# Helical minibinder recognition of a YokE-like PH domain

A phenylalanine sits in a loop of the target, with a leucine beside it and lysines and arginines nearby, so that this site offers oily surface and positive charge side by side. The target is a YokE-like PH domain-containing protein from an unclassified Butyrivibrio, and the binder has 64 residues and two helices. All structures and binding effects here are model predictions, and experiments might show otherwise.

Target sequence: MAKVGPELMNEMLNPLLQNGETYEAAAYAELTPKFPIMMYFGALGALLGGAPRPCFIGLTQSKINYVIFGGLKNDKIMGTGSINLNEITKVKISDKLFVKRAAIKVEKKKTVFSIRKKLKNIPDQERSLQIIIDRLSALSESLKKTA

Starting binder: QNAEELLMMLYGINFAKQNADLFKEAVEEAPEDDPEAKEFYIRAYDAFDGMYDDIVDDLEDFLA

In silico complex, binder last:
């Protein structure tokens, strides 16, 4: 967390851009863990095996890209992903105590981001959150009209 | 409907709620001179609160 900032975020997200894309917004988030059978080992087992995975998310004109990171200095890429906005079938947005949570479905596959409302080391986090949530809310309304 | 799957969802809801409540208290009681500990409790709280919401959503789909 101490080294999580805009420079690292851009370094991790920019390689995912394609075809002259730019990021309209980028933010720190965490992937919501699934409840696995290992949860029987208690809260520590859940945190060790399914703890939220920190990530950066970036919104382009057509996609949400994300980079899962880790390591002792929070500088190692653990995985990447991309969600095409035109393939999303359902969006649910919830306002929570410390985050806004976006559950995004592509057919039967669900990806859940908990996007922090504020972070000291990322001054634009609150603005980026609003841009991302506004875009997903607009998409959610569009999906309801076509149902 | 698979009764075993339903029982796992109900167990998971209780597990997630109990731990979300536990870590919410931890955030509220965290000493201000240890911001790394407070940050850990916030992340833990959010993890279990998110897990709760996710299982509830799955349960609604399962029962529909």

Each variant is compared with the parent sequence, the highest-ranked design up to that point. Mutations always refer to the binder.

## M8V, F48M and D57W

Predicted affinity falls sharply. In the parent, Met8 grazes the target's Phe35 and Tyr40, Phe48 rests against its Ala43, Ala46 and Leu47, and Asp57 pairs with its Lys92. Tryptophan cannot keep that salt bridge, but the variant has no reliable modelled placement, and blame cannot be divided.

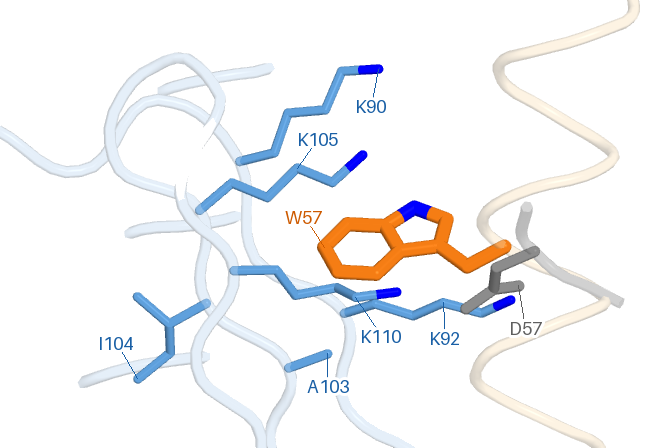
D57W near the target's Lys92, Lys105 and Lys110, with the old side chain gray, the new one orange and target residues blue. Only one of the repeated predictions is pictured each time, with dashes for its possible hydrogen bonds; the description keeps to bonds found in a majority of the models.

## D54E

This variant ranks better. On the second helix, Asp54 bridges the target's Lys34 and Lys110, whereas the longer glutamate keeps only Lys110. The binder's Arg43 also loses its salt bridge to target Glu30, so the contacts do not explain the gain. D54E joins the parent sequence.

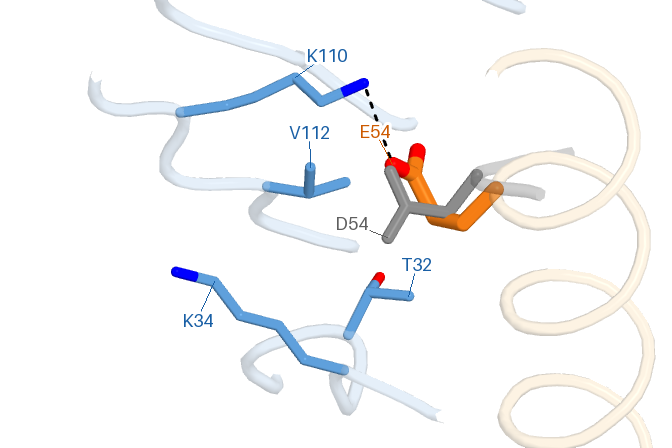
D54E with the target's Lys34 and Lys110.

## F23Y, D49Q and E54S

The ranking drops steeply. The parent's Phe23 touches target Leu47, while its Asp49 pairs with target Lys96 and Arg101, and its Glu54 with Lys110. Removing two acids opposite this basic surface is a plausible cause, though no dependable complex is predicted.

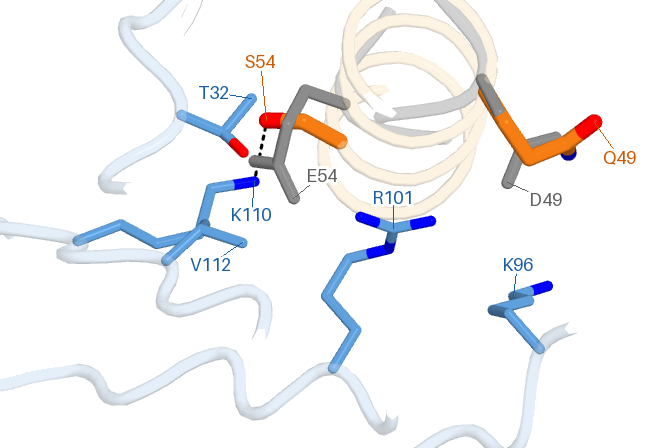
E54S and D49Q with the target's Lys96, Arg101 and Lys110.

## Y11F, Y45H and E54D

Predicted affinity falls. Residue 11, stripped of its hydroxyl, leaves the target's Met39, and His45 keeps target Phe98 but loses Leu97. Asp54 regains the bridge to target Lys34. That reversal undoes the earlier improvement, so the aromatic changes need not be responsible.

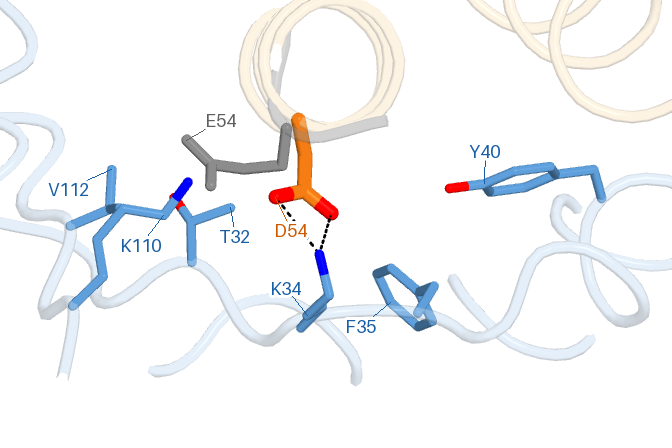
E54D with the target's Lys34 and Lys110.

## A47G

The variant ranks worse. Ala47 brushes the target's Pro33, Leu47 and Pro52, and glycine retains only a faint contact with Pro52. The binder's Phe23 and Ala44 also leave target Leu47. Glycine offers less surface and favors helices less, and either could contribute.

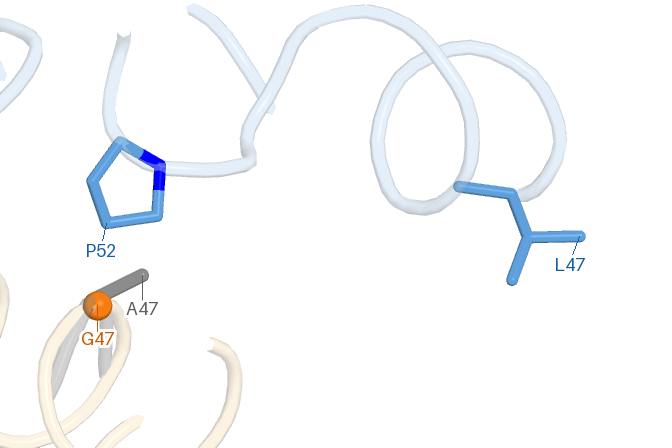
A47G beside the target's Leu47 and Pro52.

## A44K, D46I and G50A

Predicted affinity rises. Ala44 lay against target Leu47, whereas Lys44 hydrogen-bonds to the backbone of target Gly50. Asp46 bonded to the target's Arg101 and Ser114 but sat near the like-charged Glu30. Isoleucine trades this mixed polar setting for packing against the target's Phe98, Val99 and Arg116. The binder's new Ala50 firms up light contacts with target Thr32 and Arg101.

The binder also shifts, bringing its Met8 onto target Ile37 and Phe41, and its Tyr11 onto Tyr40. Better packing and relief of repulsion may both help, but no mutation can be credited alone. All three are carried forward.

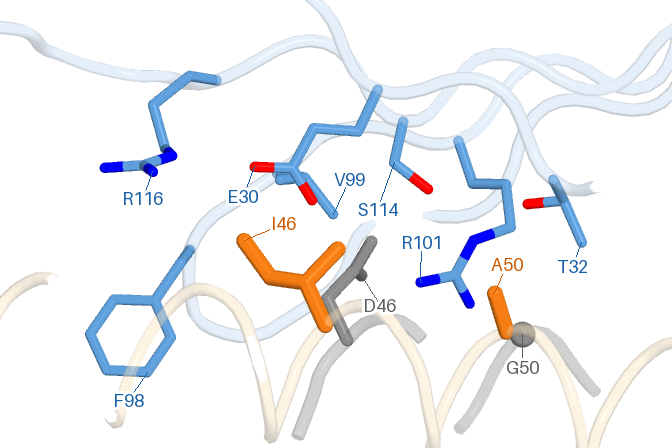
D46I and G50A with the target's Glu30, Thr32, Phe98, Val99, Arg101 and Arg116.

## A47G in the shifted complex

On the new parent, this mutation lowers predicted affinity. Ala47 now lies against target Gly50, which glycine only skims, and the binder's Lys44 loses its hydrogen bond there. The methyl group appears useful in both arrangements.

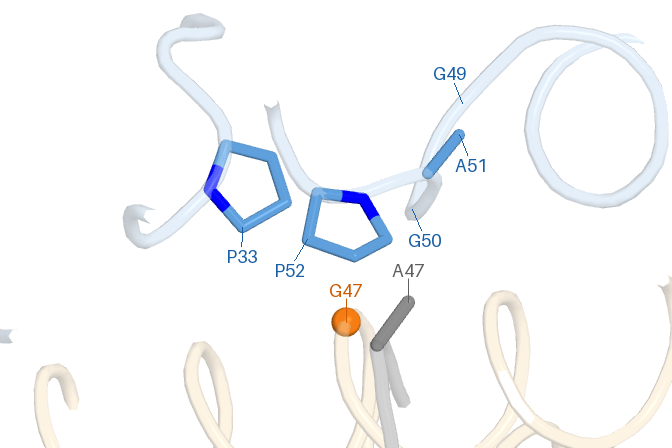
A47G with the target's Pro33, Gly50 and Pro52.

## D53I

The design ranks worse. Asp53 forms salt bridges with the target's Lys96 and Arg101. Isoleucine touches both but cannot answer their charge, and the binder's Asp49 loses Arg101 as well. Unlike position 46, this position seems to need its acid.

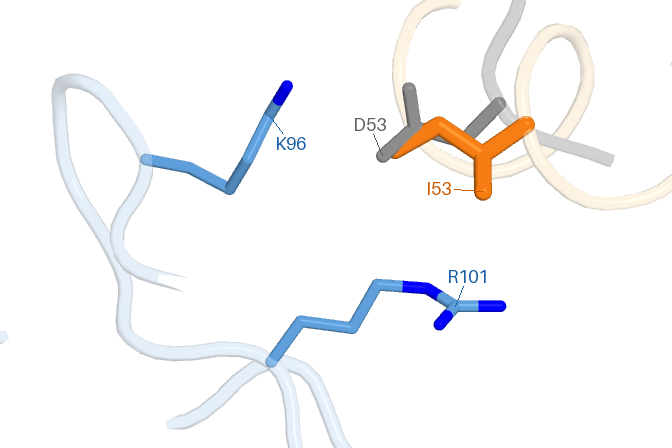
D53I facing the target's Lys96 and Arg101.

## R43L

Predicted affinity declines. Arg43 stretches along the target's Met1, Glu30 and Pro52, and the shorter leucine misses Met1. Lost reach may matter, as may the removal of positive charge near Glu30, although the parent shows no salt bridge there.

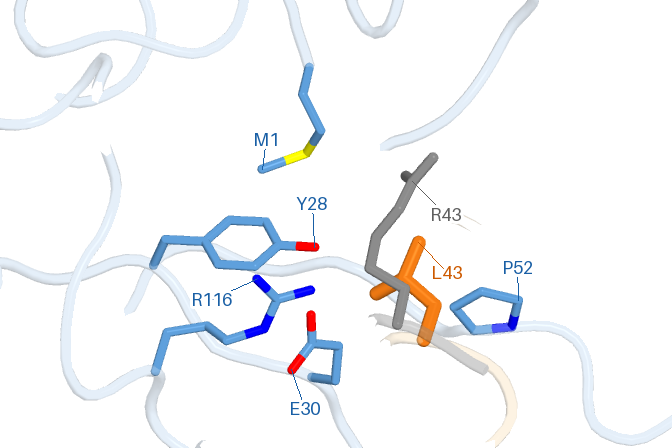
R43L with the target's Met1, Glu30 and Pro52.

## G12W, V27M and F48L

Together these rank worse. Where Gly12 scarcely reached target Tyr40, tryptophan hydrogen-bonds to its backbone and lies against both it and Ala46. Met27 and Leu48 keep their respective target partners, Phe98 and Gly50. However, the binder's Met8, Tyr11 and Phe15 each lose a contact, suggesting that the added bulk displaces existing packing.

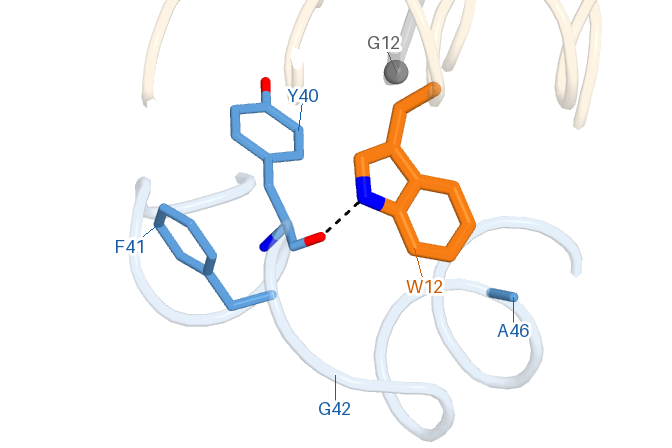
G12W with the target's Tyr40 and Ala46.

## I55W

Predicted affinity drops. Ile55 sits against target Tyr40, but tryptophan meets Met39 instead, and the binder's Met8 comes away from target Ile37 and Phe41. The large ring apparently disturbs the fit along this stretch.

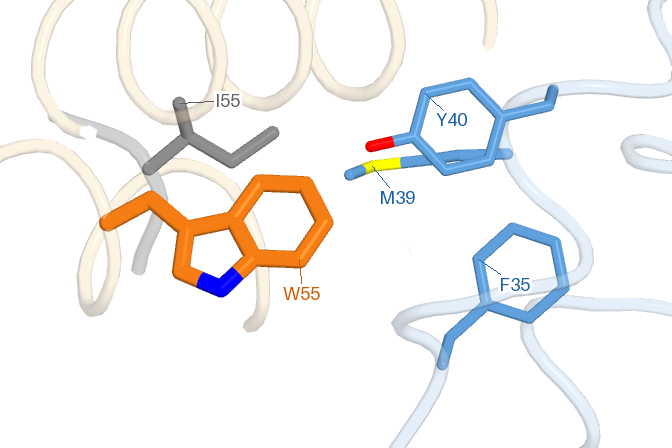
I55W with the target's Met39 and Tyr40.

## I42W

This variant ranks far worse. Ile42 is one of several binder residues gathered around target Phe98. With tryptophan there, no trustworthy arrangement emerges, probably because the space is too tight for an indole ring.

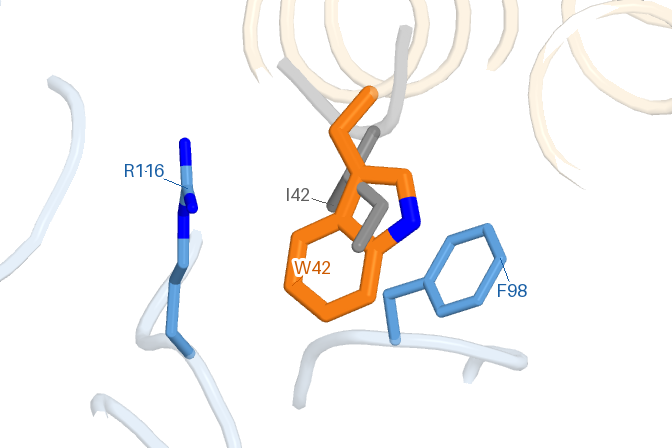
I42W with the target's Phe98 and Arg116.

## E39D, R43N and D49E

The result is a fall in predicted affinity. Asp39 keeps the salt bridge to target Arg116, and Asn43 adds a hydrogen bond to it, but both lose target Met1. Glu49 still pairs with target Arg101, yet merely touches Lys96. Side-chain length may matter even where charge is conserved.

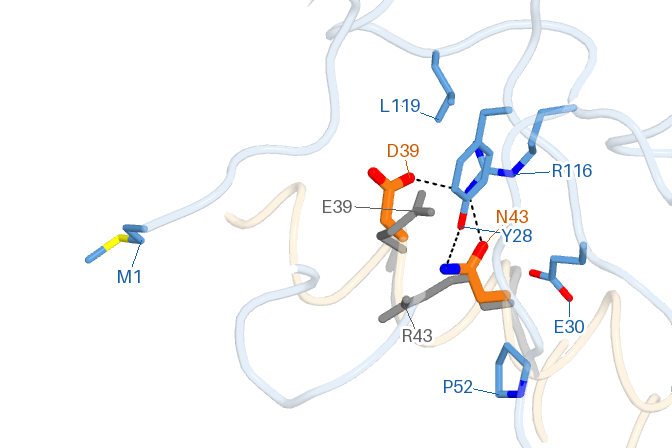
R43N and E39D with the target's Met1, Glu30 and Arg116.

## E5M, F15M and I46F

Predicted affinity falls a long way. In the parent, Glu5 just reaches target Ile37, Phe15 covers target Gly45 and Ala46, and Ile46 fits among target Phe98, Val99 and Arg116. Crowding at position 46 is conceivable, but the variant's placement is too uncertain to tell.

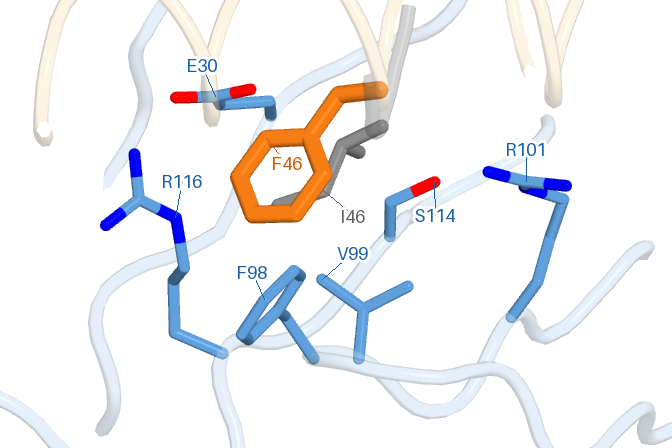
I46F with the target's Phe98, Val99 and Arg116.

## E5D, K44R and Y45F

This combination ranks worse. Asp5 loses a marginal contact with target Ile37, while Phe45 keeps target Leu97 and Phe98. Arg44 gives up the hydrogen bond to target Gly50 and moves to Pro52. The binder's Met8 and Tyr11 both switch to target Met39, so these conservative changes may unsettle the first helix's fit.

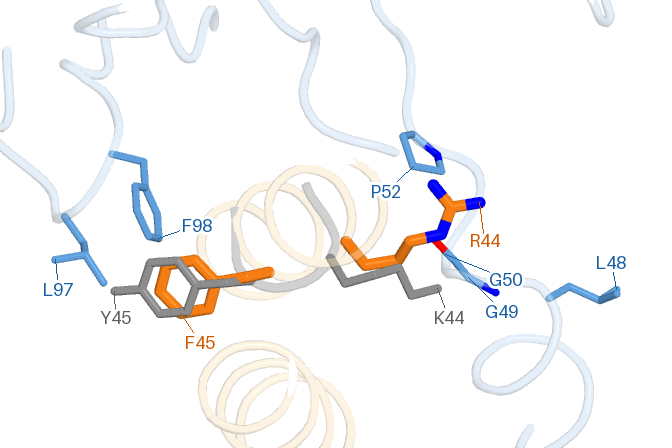
K44R and Y45F with the target's Gly50, Pro52, Leu97 and Phe98.

## K24E, F48I and D49Q

A large loss in predicted affinity follows. Residue 24 still touches target Leu97, but Ile48 no longer holds contact with target Gly50. Neutral Gln49 touches target Lys96 and loses both salt bridges. Other binder acids take up target Arg101, apparently without compensating. Both variants containing D49Q fare badly, though neither isolates it.

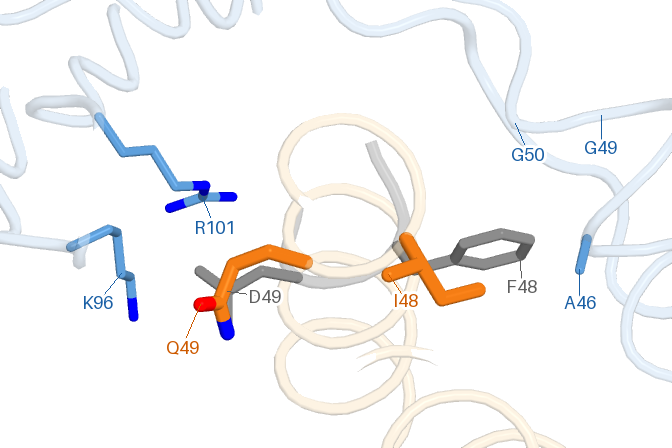
F48I and D49Q with the target's Gly50, Lys96 and Arg101.

## A3E

The ranking is essentially unchanged, and the parent is kept. Neither alanine nor glutamate at this first-helix position makes lasting contact with the target, so the added charge has no evident partner.

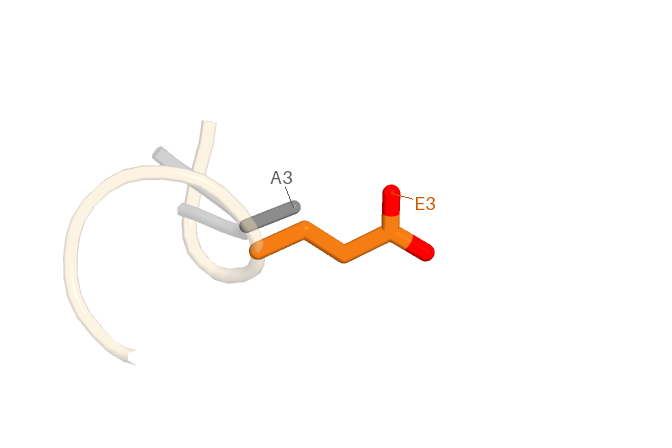
A3E, with no target residue close enough to be drawn.

## R43Y, D53E and E54Q

Predicted affinity falls steeply. Tyr43 keeps target Glu30 and Pro52 and hydrogen-bonds to the proline's backbone, but loses Met1. Glu53 preserves its salt bridges and adds a hydrogen bond to target Ser94. Gln54 exchanges the bridge to target Lys110 for contact with Phe35. The new hydrogen bonds seem not to repay the lost charges.

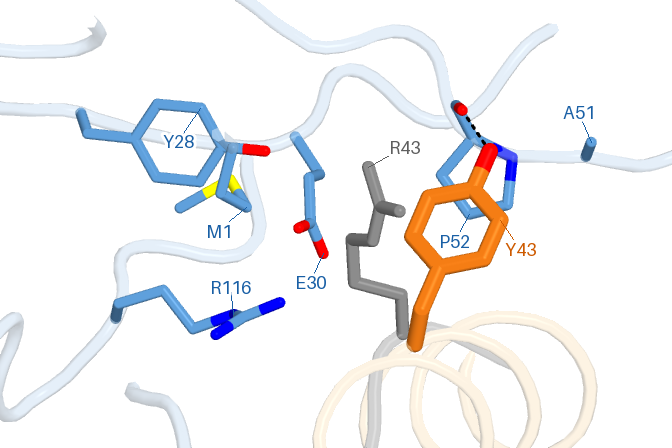
R43Y with the target's Met1, Glu30 and Pro52.

## The final design

The best design carries A44K, D46I, G50A and D54E. It ranks far better than the starting binder, and its interface is predicted with confidence.

Final binder: QNAEELLMMLYGINFAKQNADLFKEAVEEAPEDDPEAKEFYIRKYIAFDAMYDEIVDDLEDFLA

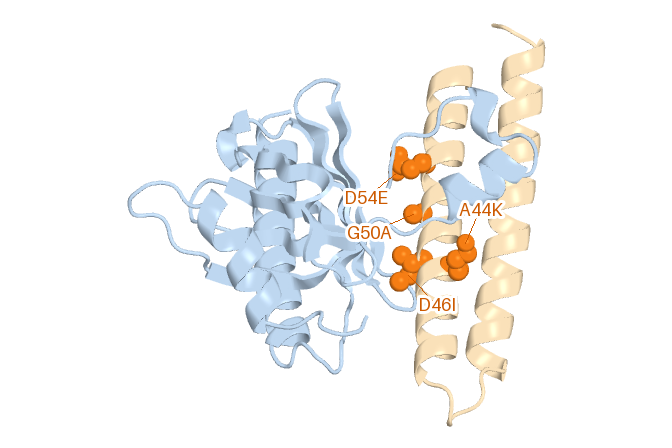
The whole final complex, with the target pale blue, the binder pale orange and side chains that differ from the start as orange spheres.

## What this target wants

The predictions favor a fitted hydrophobic cluster around the target's Leu97 and Phe98, supplied by the binder's Val27, Ile42, Tyr45 and Ile46. The binder's Met8, Tyr11, Met51 and Ile55 cover a second patch, spanning target Phe35 to Phe41. Between them, binder Lys44, Ala47 and Phe48 meet target Gly50, and Ala50 fits against target Thr32 and Arg101.

The target's basic residues call for acids: binder Asp49 and Asp53 for Lys96 and Arg101, Glu54 and Asp57 for Lys110, and Glu39 for Arg116. Position 43 does best with a long arginine reaching across target Met1, Glu30 and Pro52.

The predictions disfavor tryptophan at binder positions 42 and 55, glycine at 47, leucine at 43 and isoleucine in place of Asp53. Neutralizing positions 49 or 54 also looks costly, although that evidence comes only from combined mutations.